# Swaps in an antibody Fv against a mycobacterial DUF4189 protein

The target is the DUF4189 domain-containing protein of Mycobacterium branderi: MVVAKAVAVGPVAHADGTYGAIYARPGGPNWAISLGQPTPAKAEDRAMVSCNHIACDKKLAFTDCGALAQRGFDYYAASGPTQPAAESAALAGLPDSSIATSGCNGSSPREENFRS

The starting Fv, numbered sequentially along each chain: VH: DVQLQESGPSLVKPSQTLSLTCSVTGDSITSDYWSWIRKFPGNRLEYMGYVNYHGGTNYNPSLKSRISITRDTSKNQYYLDLNSVTTEDTATYYCANIKGYYWGQGTLVTVSA VL: DIVLTQSPATLSVTPGNSVSLSCRASQSIYRDVHWYQQKSHESPRLLIKAATTRMSGIPSRFSGSGSGTDFTLSINSVETEDFGMYFCQQLDDNTLTFGGGTKLEIK

This is the structural model for those sequences.
């Protein structure tokens, strides 16, 4: 028997998060994405820490889905209502690129970076 | 718009601690890395250190034993303490975000007996 | 520490002419170079980030190039408001070193 817990009053950080961020090091190999965070500041903090370089710069803050296109050490990030839409938008912004990472908010916090 | 303003004494005696405040308006200090930079007579710039999103710090190795950078998020301020100053610490001191988008106007601190 | 060597130390130019300022790193630093302008009695102003990206509001006569160890700031058709100091800064490691600067002055 699955025990369903009643929906908490107001925002509940343990349910899911709506904030994500993408950071990348212009001209270098570092990048990171943070997903499912409870605040924009937390999403940005996790992405910056995970990018792991002082020259990492915010490429995108997003609430739906986000994607990072990469061509060598050039980067372009875009958001969209779905992961395929975000990926298409990112690729369009950087010709001859490929997707380095992408994802959507709305679940537990997670992150990925260039070393994954 | 983000604005930074340095404040503190303009004259400090040798062996004392130089203490400066950077007041930040227009953005939260928890949303960026915040640094101190100084310009010596003769136009040489030196990075001194920064404080990050979590209050973690990084210091120029040449200053590591003498420098402390702290913050007070409730006042949206961050601080420089430089211990045991000498006349060689005479400089114009700037606060800036680490990306270099925002700079204070600078404050001249003279170290003299 | 990563050393940035700027040359020349002083560059005299007649307005309307073009110049190039050099910044050379003691080791490869990818594109982790910022270029700043500082006029007398002013704070530094970021012109170019990551070697090549011109900041918003910076005139198109400013451009940056290079990667690795050799970096160049170019100013096409220098204007009288461009005179002052120019610094490069490395952001490859957390020592965040500045170059010694190039003074751009009227010939």
């Amino acid at each position: 028997m699955v025990v369903a817990k009643a929906v908490a009053v107001g925002p509940v950080a343990h349910a899911d998060g709506t904030y994500g961020a993408i950071y990348a090091r212009p001209g270098g190999p570092n990048w990171a994405i943070s997903l499912g965070q409870p605040t924009p500041a937390k999403a940005e903090d996790r992405a910056m820490v995970s990018c792991n370089h002082i020259a990492c710069d915010k490429k995108l803050a997003f609430t739906d889905c986000g994607a990072l296109a990469q061509r060598g050490f050039d980067y372009y990030a875009a958001s969209g209502p779905t992961q395929p839409a975000a990926e298409s938008a990112a690729l369009a912004g950087l010709p001859d690129s490929s997707i380095a990472t992408s994802g959507c908010n709305g679940s537990s916090p997670r992150e990925e970076n260039f070393r994954s | 718009d983000v604005q930074l303003q340095e404040s503190g004494p303009s004259l400090v005696k040798p062996s004392q601690t130089l203490s400066l405040t950077c007041s930040v308006t227009g953005d939260s200090i928890t949303s960026d890395y915040w640094s101190w930079i100084r310009k010596f007579p003769g136009n040489r710039l030196e990075y001194m250190g920064y404080v990050n999103y979590h209050g973690g710090t990084n210091y120029n190795p040449s200053l590591k034993s003498r420098i402390s950078i702290t913050r007070d998020t409730s006042k949206n301020q961050y601080y420089l303490d430089l211990n045991s100053v000498t006349t060689e610490d005479t400089a114009t001191y700037y606060c800036a975000n680490i990306k270099g988008y925002y700079w204070g106007q600078g404050t001249l601190v003279t170290v003299s007996a | 520490d990563i050393v940035l060597t700027q040359s020349p130390a002083t560059l005299s130019v007649t307005p309307g002419n073009s110049v190039s300022l050099s910044c050379r790193a003691s080791q490869s630093i990818y594109r982790d170079v910022h270029w700043y302008q500082q006029k007398s009695h002013e704070s530094p102003r970021l012109l170019i980030k990551a070697a090549t990206t011109r900041m918003s509001g910076i005139p198109s006569r400013f451009s940056g190039s290079g990667s690795g160890t050799d970096f160049t700031l170019s100013i096409n058709s220098v204007e009288t408001e461009d005179f002052g100091m120019y610094f490069c800064q490395q952001l490859d490691d957390n020592t965040l070193t500045f170059g010694g600067g190039t003074k751009l002055e009227i010939k």

All structures and outcomes here are computed, and none has been confirmed by experiment.

## Light K49M

Is the light K49M variant predicted to lose affinity? Yes, a great deal. Light K49, a framework residue, forms a salt bridge with target D57. Methionine has similar reach but no charge, and the variant cannot be placed reliably on the target, suggesting that the charge pair matters. The starting design remains the reference.

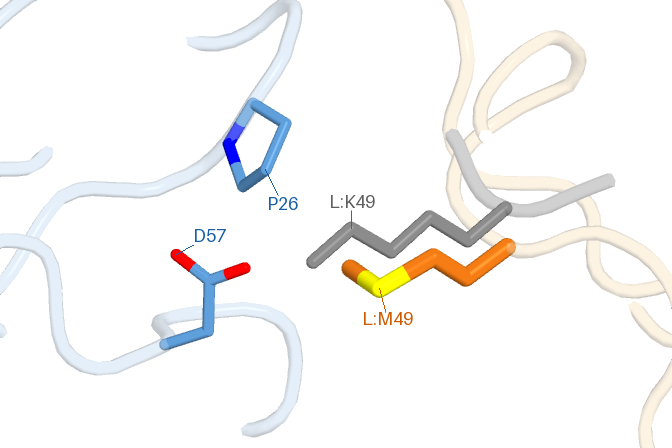
Light K49M beside target P26 and D57, with the old side chain gray, the new one orange and target residues blue. Only one of the repeated predictions is pictured each time, with dashes for its possible hydrogen bonds; the discussion ignores those that don't recur across predictions.

## Light D92N

Does light D92N make a better or a worse predicted binder? A better one. In CDR-L3, asparagine keeps the backbone hydrogen bond to target H53 but gives up aspartate's salt bridge with target R25. These contacts do not explain the gain, though a neutral group may be easier to shield from water. Light N92 joins the reference.

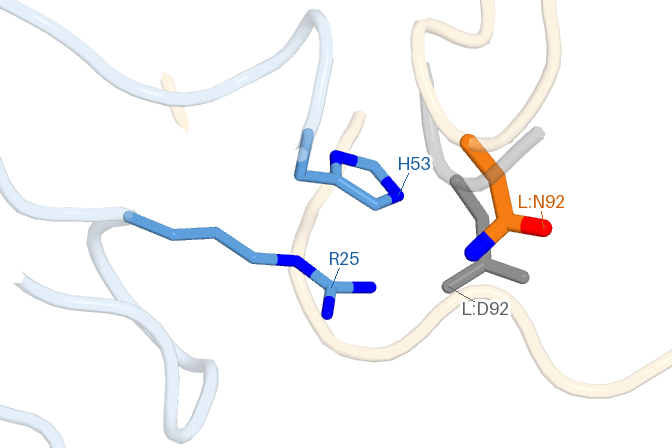
Light D92N with target R25 and H53.

## Heavy K99R and heavy Y101L

Do heavy K99R and Y101L enhance modelled binding? No, they reduce it sharply. In CDR-H3, heavy K99 hydrogen-bonds to the backbone of target C56 and pairs with target D57, to which heavy Y101 also hydrogen-bonds. Arginine keeps the charge but only grazes this area, while leucine lacks a hydroxyl and finds no lasting contact. Either swap could be responsible, and neither is kept.

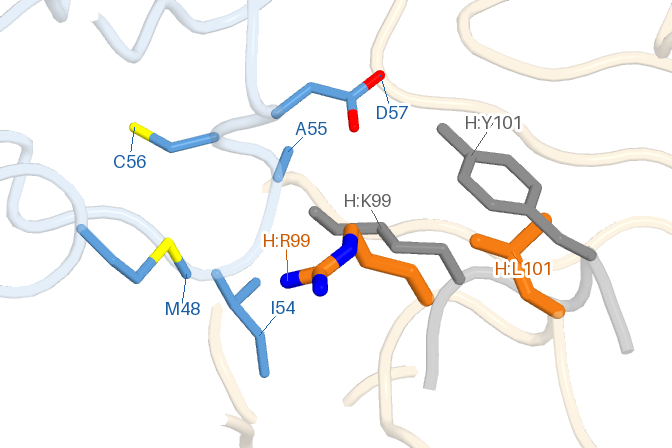
Heavy K99R and Y101L with target M48, I54, A55, C56 and D57.

## Light A50P

If light A50P is the only change to the reference, does predicted binding stay the same? No, it decreases. Light A50 in CDR-L2 rests against target P26, which the new proline only brushes. Its ring may constrain the backbone and spoil that close fit, so alanine stays.

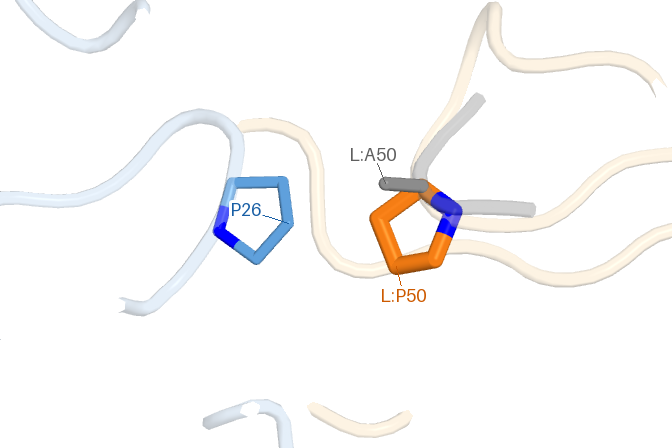
Light A50P beside target P26.

## Heavy S31P and light L91F

Do heavy S31P and light L91F sacrifice computed binding strength? Yes, heavily. Heavy S31 in CDR-H1 has no persistent target contact, and light L91 in CDR-L3 lightly touches target H53, I54 and A55. The variant has no dependable binding arrangement and is dropped. Proline could distort its loop or phenylalanine could crowd the interface, but the effects cannot be separated.

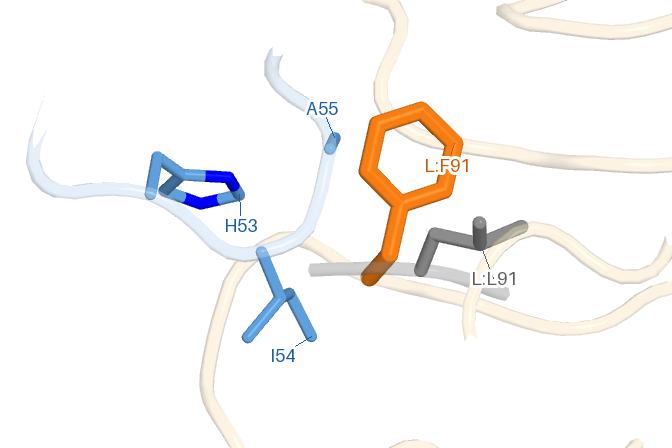
Light L91F with target H53, I54 and A55.

## Heavy Y101E and light L91S

With heavy Y101E and light L91S, is the Fv expected to bind less well than the reference? Yes, far less well. Glutamate puts a negative charge where heavy Y101 hydrogen-bonds to target D57, and serine removes hydrophobic bulk near target I54 and A55. No convincing complex emerges, so repulsion and a cavity are only possible explanations. Both swaps are discarded.

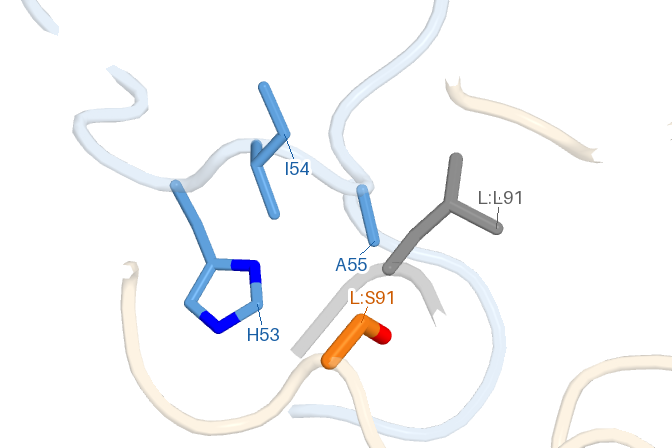
Light L91S with target H53, I54 and A55.

## Heavy K99S and light R31S

Does the variant with heavy K99S and light R31S lose predicted affinity? Yes, the loss is large. Light R31 in CDR-L1 lies against target G27, hydrogen-bonds to the backbone of target F73 and forms a salt bridge with target D74. Heavy K99 engages target C56 and D57. Short, neutral serines probably cannot replace these links, and the Fv's placement becomes uncertain. Neither swap can be blamed alone, and the reference stands.

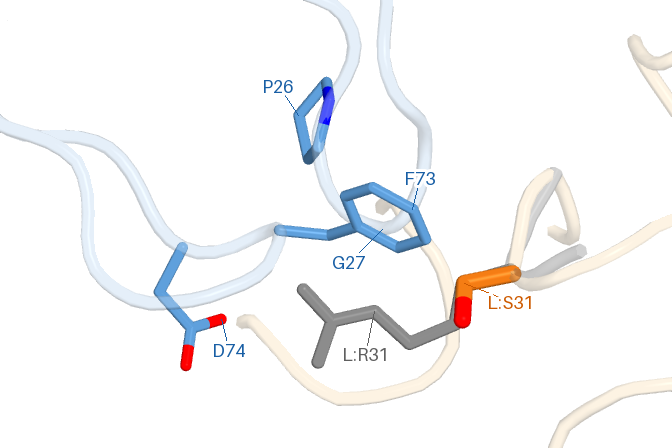
Light R31S, overlaid on the earlier design's pose, with target P26, G27, F73 and D74.

## Light N92F

Is the predicted binder better or worse with light N92F? Neither; it stays comparable. The hydrogen bond to target H53 survives, as it uses the binder's backbone. The ring adds no steady contact, and elsewhere heavy Y53 loses its packing against target D45. Asparagine is retained.

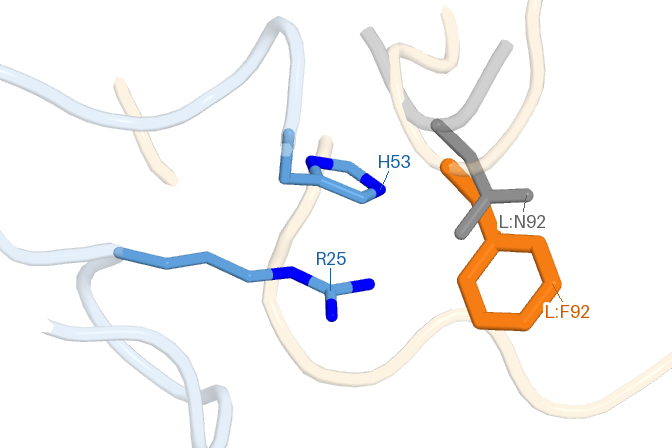
Light N92F with target R25 and H53.

## Light N92S

Does light N92S enhance computed binding? No, it is essentially unaltered. Serine also preserves the backbone bond to target H53, while heavy Y33 gains contact with target I54. Since asparagine, phenylalanine and serine fare alike, their advantage over aspartate plausibly lies in being uncharged. The reference keeps light N92.

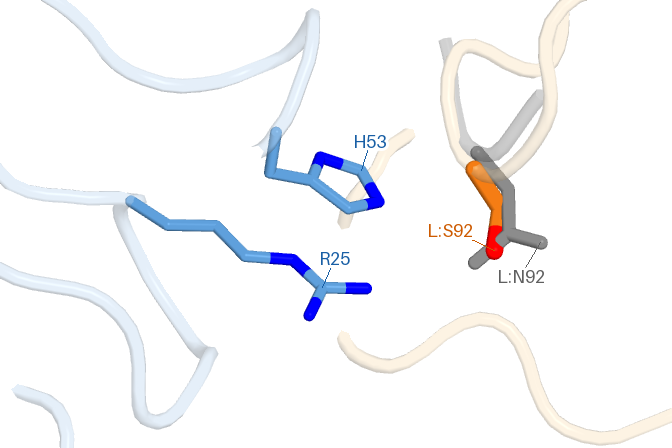
Light N92S with target R25 and H53.

## Heavy Y53F and light Y30F

If only heavy Y53F and light Y30F differ from the reference, does modelled binding remain the same? No, it increases. Each swap removes a hydroxyl and keeps the ring. In CDR-H2, heavy F53 still lies against D45 and M48 on the target's helix and now reaches E44 too. In CDR-L1, light Y30 covers target R25, G27, G28, P29 and F73, whereas F30 only skims R25, G27 and G28.

Elsewhere, heavy Y33 meets target I54, heavy K99 hydrogen-bonds to that residue's backbone, and light L91 settles against target A55. The Fv may sit more snugly around this loop, though neither swap can take sole credit. Both enter the reference.

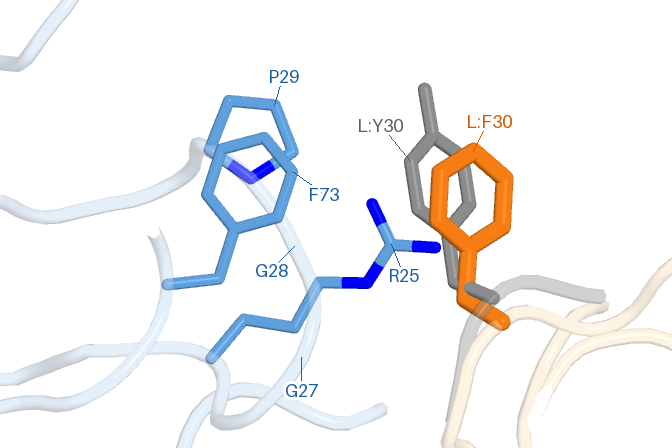
Light Y30F with target R25, G27, G28, P29 and F73.

## Heavy I98T and light A50L

Do heavy I98T and light A50L sacrifice predicted strength? Yes, they do. In CDR-H3, threonine still touches target I54 but is smaller and more polar than isoleucine. Light L50 keeps target P26 and extends to target D57, while light F30 gains target G28. However, heavy F53 loses target E44, and heavy K99 loses its links to target I54 and A55. The pair may unsettle the fit around that loop, and neither swap is kept.

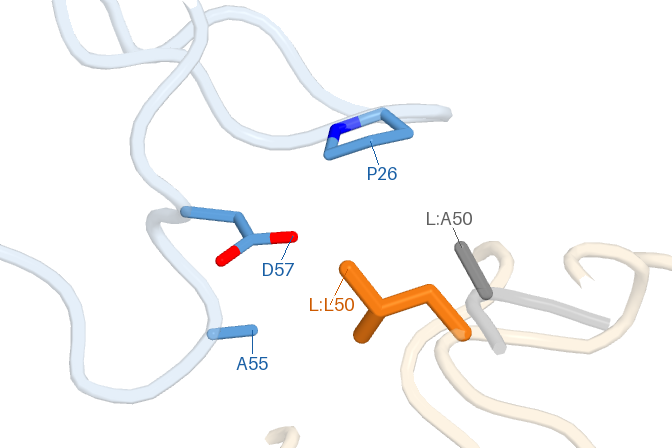
Light A50L with target P26, A55 and D57.

## Light L91Y

Is the light L91Y variant expected to bind less well than the reference? Yes, by a wide margin. Light L91 now sits against target A55, and with tyrosine the model finds no trustworthy complex. The space probably cannot hold an aromatic ring, which also fits the earlier round containing light L91F. Leucine stays.

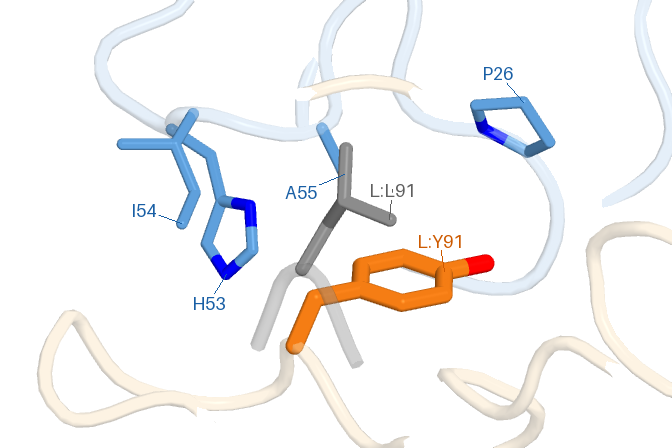
Light L91Y with target P26, H53, I54 and A55.

## Heavy I98F

Does heavy I98F cost computed affinity? Yes, it does. Phenylalanine touches target I54 as isoleucine does, but heavy Y33 loses that same residue and heavy K99 loses target A55. The larger ring seems to keep its own contact at its neighbours' expense. The reference keeps isoleucine.

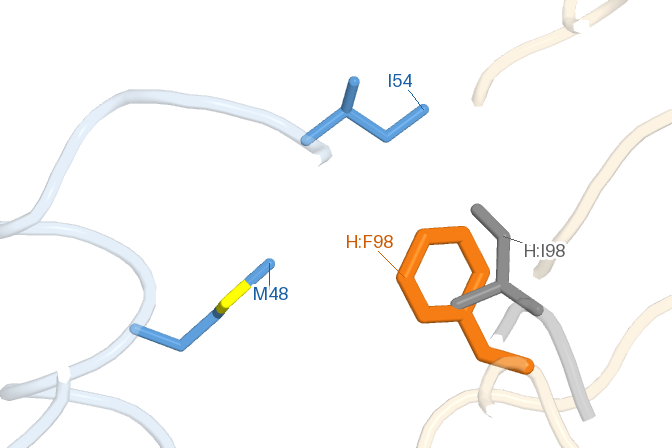
Heavy I98F with target M48 and I54.

## Heavy Y101G

Does heavy Y101G enhance predicted binding? No, it reduces it greatly. Glycine removes the side chain of a residue that hydrogen-bonds to target D57, leaving no reliable docking arrangement. The lost bond, the missing ring and a more flexible CDR-H3 could all contribute. Tyrosine is retained.

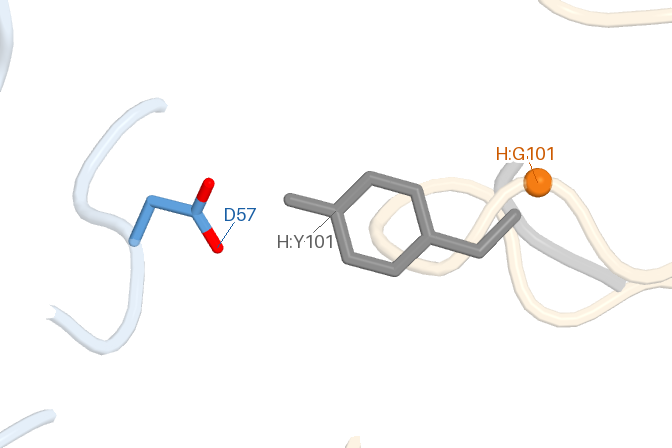
Heavy Y101G, overlaid on the earlier design's pose, with target D57.

## Light D32S

With light D32S as the only change, does modelled binding hold steady? No, it falls steeply. Light D32 in CDR-L1 forms a salt bridge with target R25 and touches target A55; serine offers only a hydrogen bond to R25.

Light F30 gains contact with target P29 and F73, and light R31 gains a backbone bond with target G27. Meanwhile, heavy Y50 loses target I54 and heavy F53 loses target E44 and D45. The salt bridge may therefore help position the whole Fv. Aspartate stays.

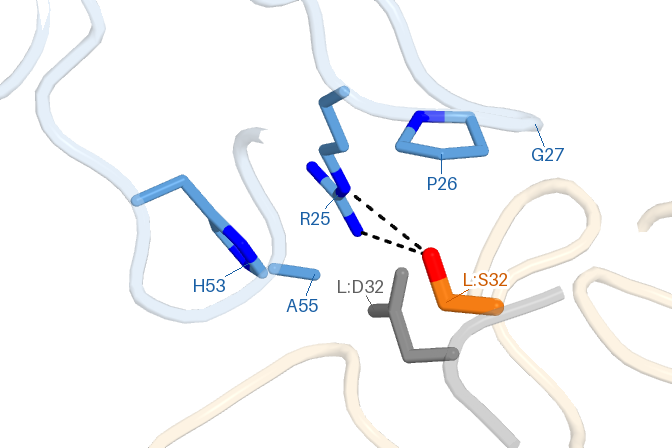
Light D32S with target R25, P26, G27, H53 and A55.

## Heavy F53K and heavy K99L

Do heavy F53K and K99L sacrifice expected binding strength? Yes, severely. Heavy F53 lies along target E44, D45 and M48, while heavy K99 hydrogen-bonds to the backbone of target I54 and C56 and touches A55 between them. Lysine might suit the helix's acidic residues but lacks a flat ring, and leucine's side chain cannot donate hydrogen bonds. Either could explain why the variant has no clear placement. Both are dropped.

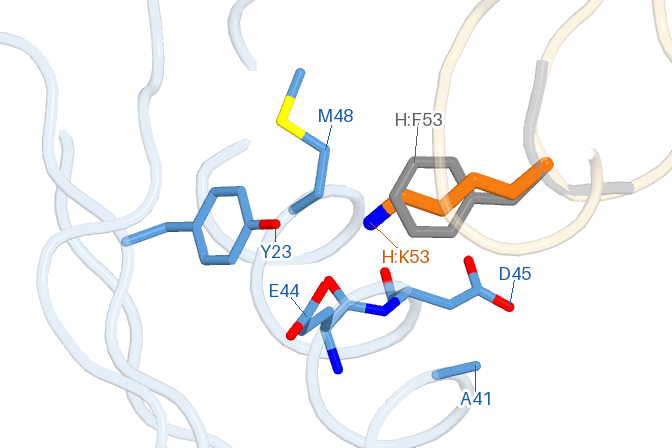
Heavy F53K, overlaid on the earlier design's pose, with target Y23, A41, E44, D45 and M48.

## Heavy S31A

Is the heavy S31A variant predicted to bind less well than the reference? No, about as well. Serine and alanine both just brush target A41 and E44, so the hydroxyl appears dispensable. Heavy H54 loses its packing against target D45 without evident cost. The reference is unchanged.

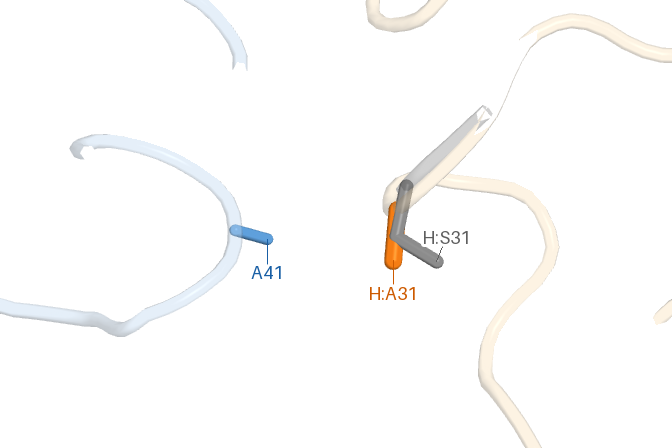
Heavy S31A beside target A41.

## Heavy F53R and light D32V

Does the variant with heavy F53R and light D32V lose computed affinity? Yes, a great deal. Arginine replaces the ring lying on target E44, D45 and M48, and valine removes the charge that pairs with target R25. The resulting complex is too uncertain to interpret. The light D32S result suggests that losing the aspartate could suffice, leaving the arginine's effect unknown. Neither swap is kept.

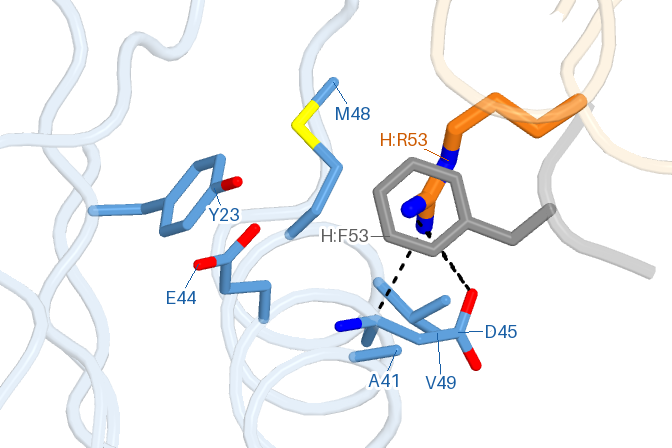
Heavy F53R with target Y23, A41, E44, D45, M48 and V49.

## The final design: heavy Y53F, light Y30F and light D92N

The best design carries these three swaps, has a confidently modelled interface and is predicted to bind far better than the starting Fv.

Its sequence: VH: DVQLQESGPSLVKPSQTLSLTCSVTGDSITSDYWSWIRKFPGNRLEYMGYVNFHGGTNYNPSLKSRISITRDTSKNQYYLDLNSVTTEDTATYYCANIKGYYWGQGTLVTVSA VL: DIVLTQSPATLSVTPGNSVSLSCRASQSIFRDVHWYQQKSHESPRLLIKAATTRMSGIPSRFSGSGSGTDFTLSINSVETEDFGMYFCQQLNDNTLTFGGGTKLEIK

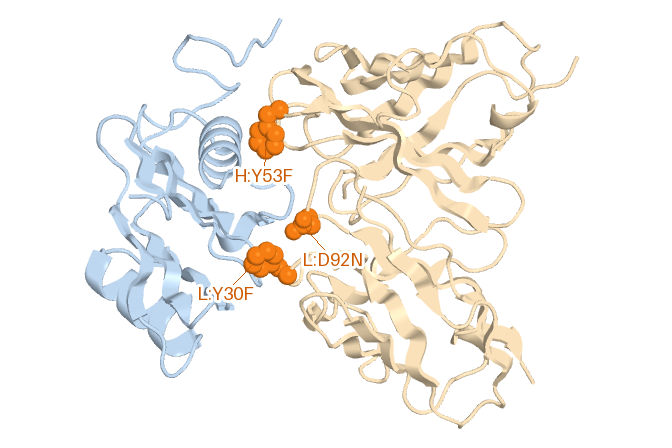
The whole final complex, with the target pale blue, the binder pale orange and side chains that differ from the start as orange spheres.

## What this target wants from a binder

The predictions favor close hydrophobic packing around the target's I54 and A55. Heavy Y33, Y50 and I98 and light L96 meet the isoleucine, while light L91 meets the alanine. Heavy K99 adds hydrogen bonds to this loop's backbone. On the target's helix, heavy F53 supplies a ring and heavy H54 a hydrogen bond.

They also favor specific polar partners: light K49 and heavy Y101 for target D57, and light D32 for target R25. Light R31 pairs with target D74, although its importance, like that of heavy K99, rests on combined swaps. Phenylalanines at heavy 53 and light 30 are likewise supported only as a pair.

Light 92 accepts varied neutral side chains, and heavy 31 accepts serine or alanine. The predictions argue against aromatic rings at light 91 or heavy 98, proline at light 50, glycine at heavy 101, and removing the charge at light 32 or 49. Each salt bridge needs its own test: light D32 and D92 both pair with target R25 at the start, yet only D32 is favored.